# Fitting a minibinder to a MoaD/ThiS family protein

The target is a MoaD/ThiS family protein from a Chloroflexota bacterium, and its sequence here may be just one domain.

Target sequence: MSISLHLYGTIAQHAGGKHIATLTIPLEGTTTVRELLARFSIPPEETGLVFINAVLHDLPGLHLSLDDPVHDGDHVGIFAADYVWPYQYRGGAPMSSKLAAYTQTHDYLRHRPREAQ

Starting design, a helical minibinder of 71 residues: GEEYAEALFHESPQAALNNQEGAMKYFRKAVKKARKKGDKEGEREYRKELEKSQRLYAKLRERYAALEAAQ

Predicted complex (target, then binder):
């Protein structure tokens, strides 16, 4: 049992990458996003976007995905929080049920990202 | 930049297209605002960023169309 894990930005350094780390991770039993991060000593506060099988599970500052399960054959992509979505995003990507519900009660995706200075 | 857009496309092609549309929209507004202020240097720099963003969007659209055709 294994997953494909892709780390982007500064968090890739926890797994030996400079800006990108691509790994195949063996799974034993139930694994969550939190446990994947713990394997590489990545603090959750350093993460932003989280994708599982092309579905968006998390956005910078929310950390809604930490207890989301990952399964055999999953493709997991995790972006550093400072590897930002620099432009306003108004939908189009599929979202997990939890993230979709959150964005219905909050205006997060309608805010313009701050420019890097 | 382009590295971010490529990473995003790898994870979710639809998210990458939407992000790039946002980038073009942002730079169009920035060009218009700089022009209204008479900021010629700002207008020139934002126009250069807009052009880069348009080329990248066209590239991503082509890749996305190829994915759809393979279905």
């Amino acid at each position: 049992m294994s997953i494909s894990l892709h780390l982007y930005g500064t968090i890739a350094q926890h797994a030996g990458g400079k800006h990108i780390a691509t790994l195949t991770i063996p799974l034993e039993g139930t694994t969550t996003v939190r446990e994947l991060l713990a394997r590489f000593s990545i603090p959750p506060e350093e993460t932003g976007l989280v994708f599982i099988n092309a579905v968006l599970h998390d956005l910078p500052g929310l950390h809604l995905s930490l207890d989301d399960p990952v399964h055999d054959g999953d493709h997991v992509g995790i972006f550093a929080a400072d590897y930002v979505w620099p432009y306003q995003y108004r939908g189009g990507a599929p979202m997990s049920s939890k993230l979709a519900a959150y964005t219905q009660t909050h205006d997060y995706l309608r805010h313009r990202p701050r420019e890097a200075q | 930049g382009e590295e971010y857009a490529e990473a995003l496309f790898h994870e979710s092609p639809q998210a990458a297209l939407n992000n790039q549309e946002g980038a073009m929209k942002y730079f169009r507004k920035a060009v218009k605002k700089a022009r209204k202020k008479g900021d010629k240097e700002g207008e020139r720099e934002y126009r250069k960023e807009l052009e880069k963003s348009q080329r990248l969007y066209a590239k991503l659209r082509e890749r996305y169309a190829a994915l759809e055709a393979a279905q």

The target's site combines a strand surface, including Y8, F51, H75 and F79, with a loop running from Y83 to A93. The binder's first helix starts out mainly against the strands, and its second against the loop.

All structures and effects here are computed by modelling, and none is measured. Each mutant is built on, and compared with, the best design so far: the working design.

## The two helices and the target loop

Would L8Y with Y26F strengthen the binder's grip? Prediction: no, the grip weakens. Binder L8 rests on target F51, and binder Y26 on target Y87 and E115. The mutant has no reliable pose, so its contacts cannot tell us which mutation is responsible.

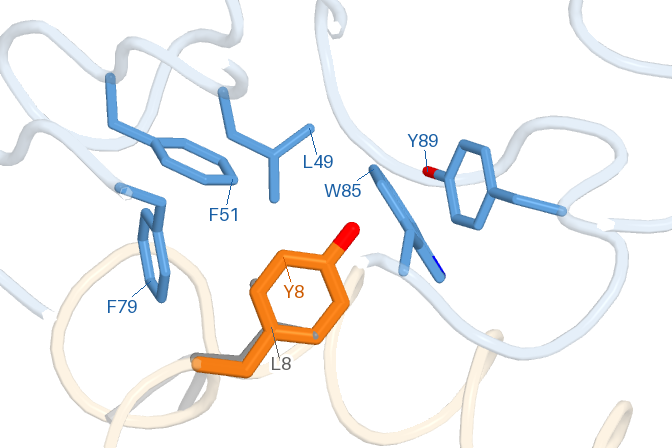
L8Y overlaid on the earlier pose near target F51 and F79, with the old side chain gray, the new one orange and target residues blue. Each close-up shows one of several predicted models, with close polar atoms joined by dashes; a bond that most other predictions lack is treated as absent in the text.

Is N19Q a good idea or a bad idea for binding? Prediction: a good idea, as affinity rises. Binder N19 simply touches target W85, whereas Q19 hydrogen-bonds to the target backbone at Y87, Q88 and R90 and leans on Y87. Binder Y4 gains contact with Y87 too. Glutamine's extra carbon probably brings its amide within reach of the loop. N19Q joins the working design.

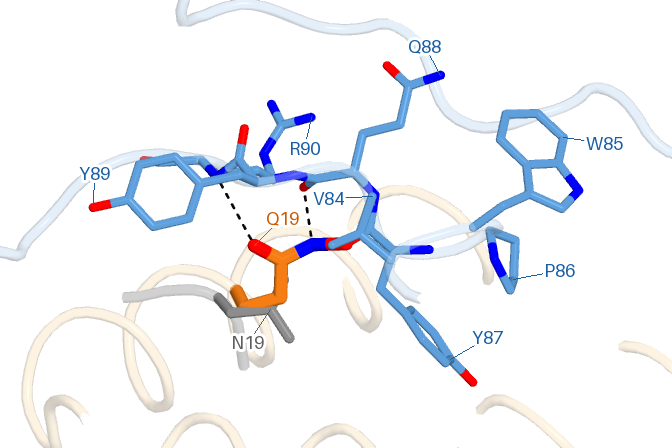
N19Q beside target W85, Y87, Q88 and R90.

Is A23F likely to reinforce the interaction? Prediction: no, it likely undermines it. Binder A23 has no consistent target contact in the working design, and with phenylalanine the complex has no dependable pose. The ring may be too bulky here, though no contacts confirm that.

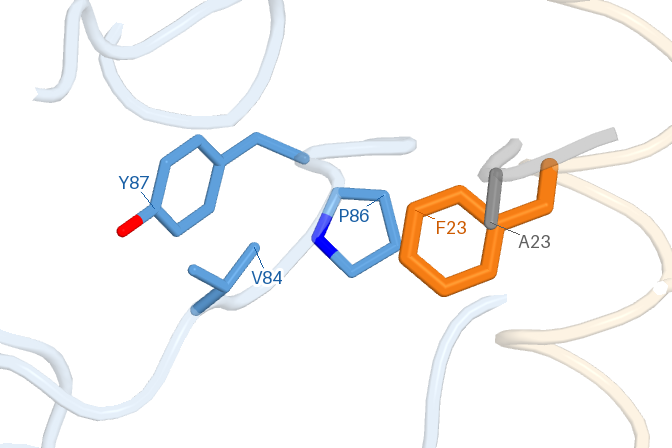
A23F with target V84, P86 and Y87.

## The start of the first helix

Would G1A with Y4F tighten the hold? Prediction: no, it loosens. Binder G1 grazes target Y87, while Y4 lies against target F79, Y83 and Y87. Adding a methyl and removing a hydroxyl are small changes, yet the pose becomes uncertain and the loss goes unexplained.

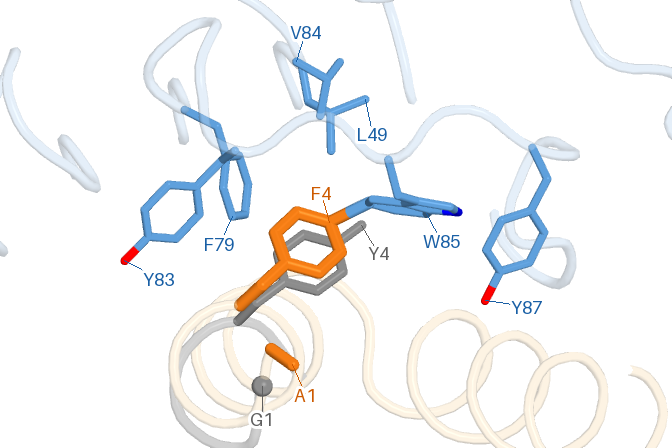
G1A and Y4F near target F79, Y83 and Y87.

Does E3D help or hurt? Prediction: neither, really, as binding holds steady. Binder E3 touches target I20, and the shorter D3 only brushes target Y83. The I20 contact seems to count for little, and the working design keeps E3.

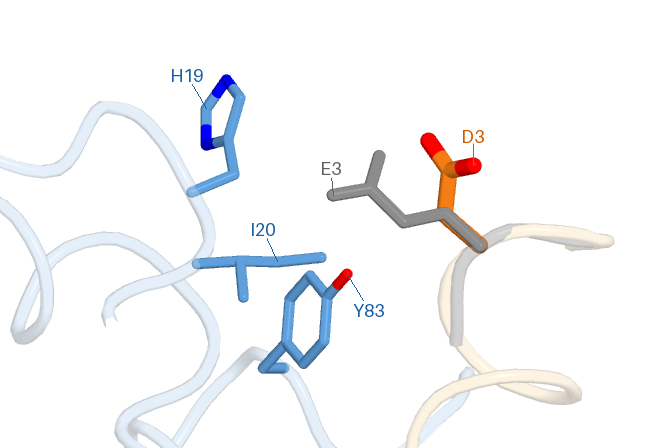
E3D with target H19, I20 and Y83.

Are G1A and E3D together likely to reinforce the interaction? Prediction: no, they likely weaken it. The binder gives up its light touch on target Y87 and its contact with I20, and neither new residue finds a lasting partner. Since E3D alone is neutral, alanine or the pairing seems unhelpful in this setting.

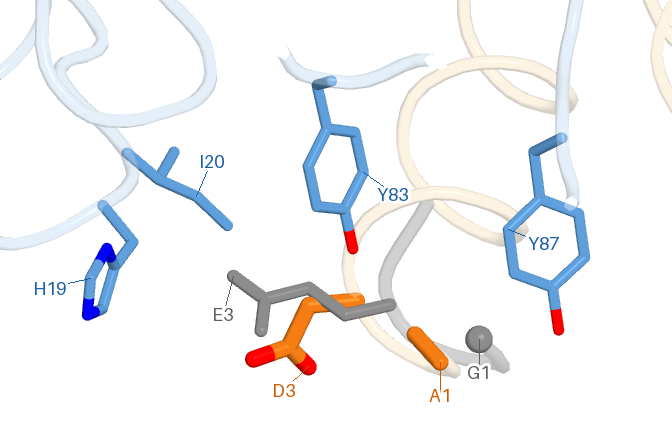
G1A and E3D near target I20, Y83 and Y87.

## Along the loop and the strands

Would Q19I with G22T give a firmer grip? Prediction: no, a weaker one, with the pose in doubt. Isoleucine's side chain cannot make the hydrogen bonds that binder Q19 offers the target backbone, which is a plausible cause. But threonine also adds bulk where binder G22 skims target R90, so the blame may be shared.

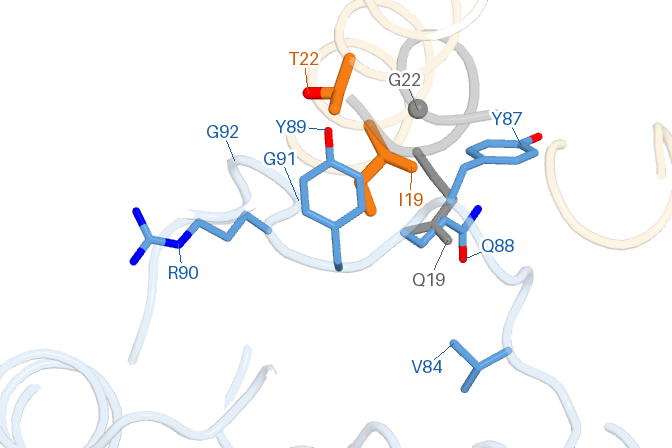
Q19I and G22T beside target Y87, Q88 and R90.

Are L8R and E11D good news or bad for binding? Prediction: bad, as affinity falls sharply and no trustworthy pose remains. Binder L8 covers target F51 and F79, while E11 hydrogen-bonds to target Y8 and H75. Arginine brings charge to a greasy patch, and aspartate may be too short for those bonds. Either could be costly.

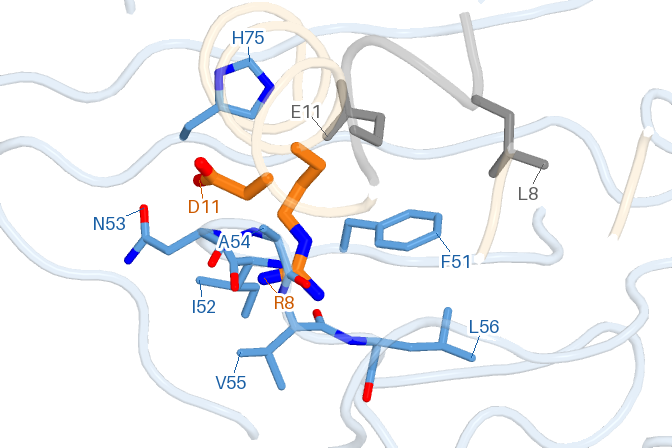
L8R and E11D overlaid on the earlier pose, near target F51 and H75.

Is Y26M likely to reinforce the interaction? Prediction: no, it likely leaves it as is. Neither tyrosine nor methionine holds a stable target contact here, which may explain the indifference. Binder Q14 loses touch with target G92 at no clear cost, and Y26 stays.

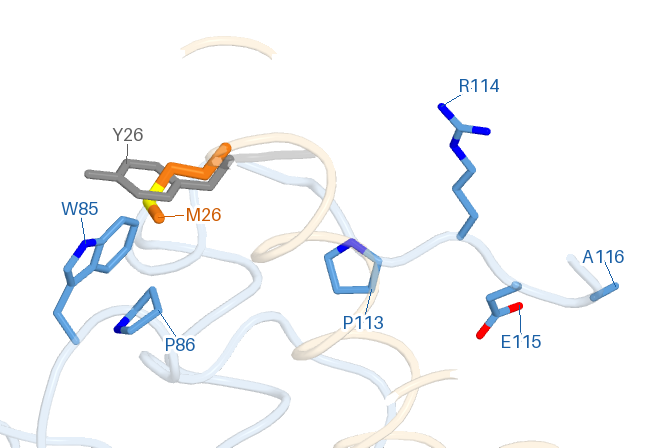
Y26M with target W85, P86 and E115.

## The aromatic patch and its neighbors

Would Y4F with N18V strengthen the grip? Prediction: yes, it does. Binder F4 keeps target F79 and Y83 and trades Y87 for V84. Binder N18 hydrogen-bonds to the backbone of target G91, whereas V18 nestles against R90, G91 and G92. Binder L8 lets go of F79, and Q14 of G92. Closer nonpolar packing may outweigh these losses, though neither mutation can take sole credit. Both are carried forward.

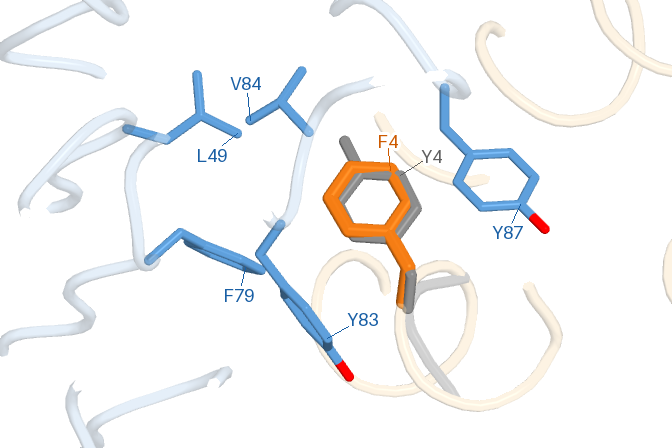
Y4F among target F79, Y83, V84 and Y87.

What about G1A alone: good idea or bad? Prediction: good, as affinity goes up. Where binder G1 hardly reaches target Y87, A1 settles against W85, and binder A23 gains contact with target P86. The methyl plausibly helps seat the target's tryptophan. Both earlier mutants containing G1A lack V18 and fare worse, so its value appears to depend on context. The working design adopts it.

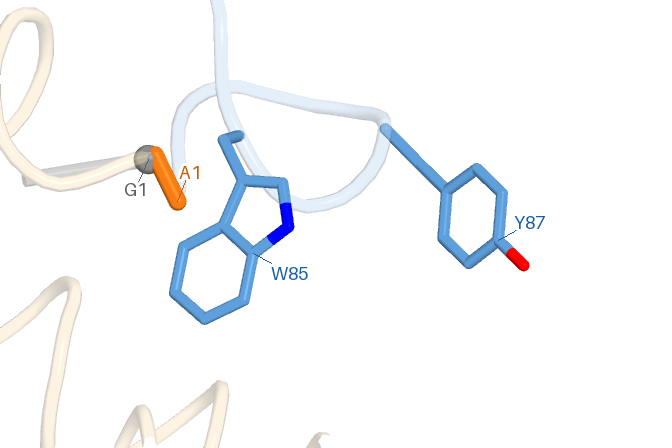
G1A with target W85 and Y87.

Is going back with F4Y likely to reinforce the interaction? Prediction: no, it likely undermines it severely. Binder F4 now touches target L49, F79, Y83, V84 and W85, and tyrosine retains only F79. Binder A1 shifts from W85 to Y87, while A15 and V18 lose loop contacts, despite gains at L8 and Q19. Tyrosine is tolerated earlier, but this closer nonpolar fit seems to leave no room for a hydroxyl.

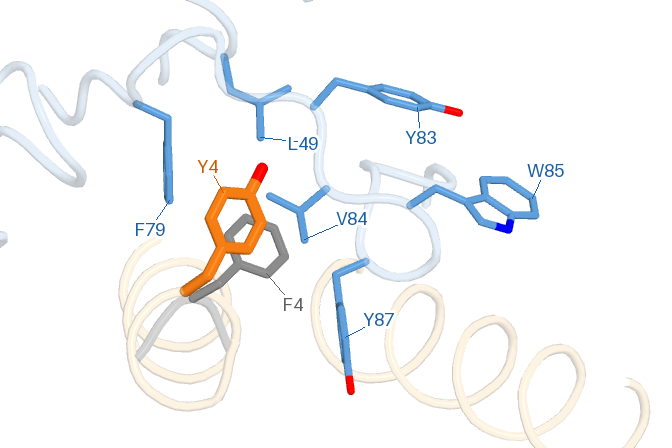
F4Y among target L49, F79, Y83, V84 and W85.

Would E3D with S53T improve the hold? Prediction: yes, it strengthens. Binder E3 hydrogen-bonds to target H19 at this stage, while D3 just skims Y83. In the binder's third helix, S53 touches target W85, but T53 has no regular partner. Binder Y26 gains target P86, yet the contacts do not really explain the improvement. Both mutations are kept.

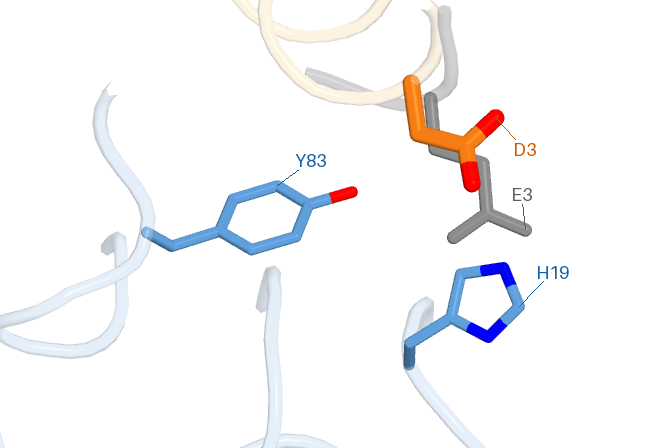
E3D with target H19 and Y83.

## The strand surface and its edges

Do H10Y and S12I help or hurt? Prediction: they hurt, and binding drops steeply. Binder H10 lies against target H6, whereas Y10 meets target Y8. Binder S12 lightly touches target F51, A54 and A93, and I12 presses on the two alanines. The pose moves: binder L8 and A15 gain target W85, but A1 loses it, F4 loses V84 and A15 loses Y89. The added bulk may push the binder out of register.

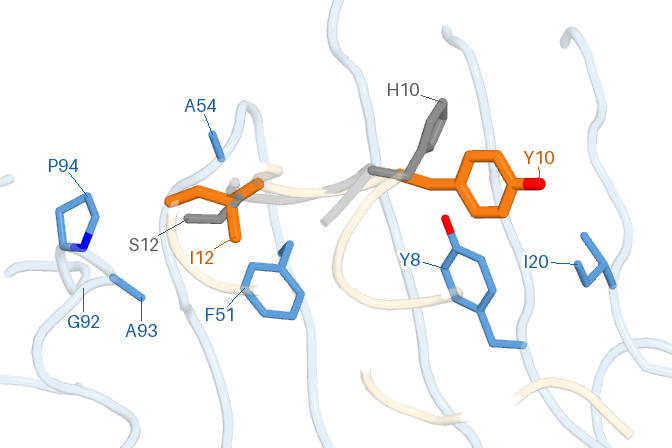
H10Y and S12I near target Y8, A54 and A93.

Are E11Y and F27L likely to reinforce the interaction? Prediction: no, they likely weaken it greatly. Binder Y11 still touches target Y8, F51 and H75, but lacks glutamate's hydrogen bonds. Binder L27 no longer holds target W85 and P86 as F27 does. The binder shifts, with F4 leaving W85 and V18 leaving G91 and G92. Lost polar bonds and lost ring packing could both contribute.

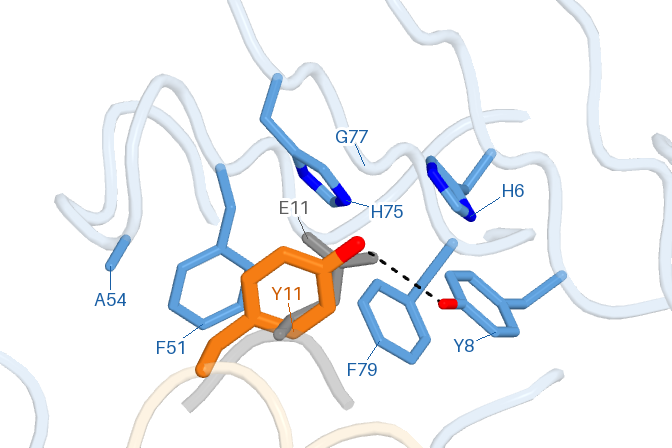
E11Y with target Y8, F51 and H75.

Would F4V strengthen the grip? Prediction: no, it becomes far weaker. Binder F4 spans the target patch from L49 to W85, while valine reaches only Y83. Binder A1 loses W85 and A15 loses G92 and A93, although V18 gains R90. Valine is nonpolar but probably too small to fill the space.

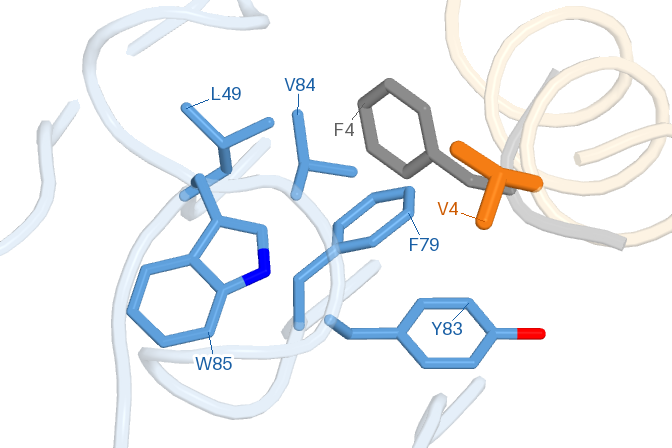
F4V among target L49, F79, Y83, V84 and W85.

## What this target wants from a binder

The best design carries G1A, E3D, Y4F, N18V, N19Q and S53T. It has a confidently modelled interface and is predicted to bind far better than the start.

Final design: AEDFAEALFHESPQAALVQQEGAMKYFRKAVKKARKKGDKEGEREYRKELEKTQRLYAKLRERYAALEAAQ

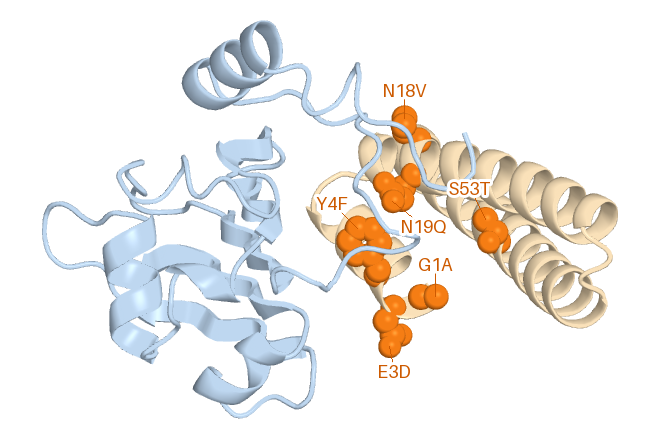
The final complex, with the target pale blue, the binder pale orange and side chains that differ from the start as orange spheres.

The predictions favor phenylalanine at binder position 4, filling the patch of target L49, F79, Y83, V84 and W85, with alanine at position 1 against W85. Both work in the company of V18, which lies along target G91 and G92. At position 19 they favor glutamine, whose amide in the final model bonds to the target backbone at W85, Q88 and R90.

They also favor keeping binder E11 for its hydrogen bonds to target Y8 and H75, L8 against target F51, and F27 against target W85 and P86, although these are only ever changed in paired mutations.

In this setting, the predictions argue against tyrosine or valine at binder position 4, phenylalanine at 23, and enlarging 10 and 12 together. Overall, they favor closely fitted nonpolar side chains around polar ones long enough to reach their partners.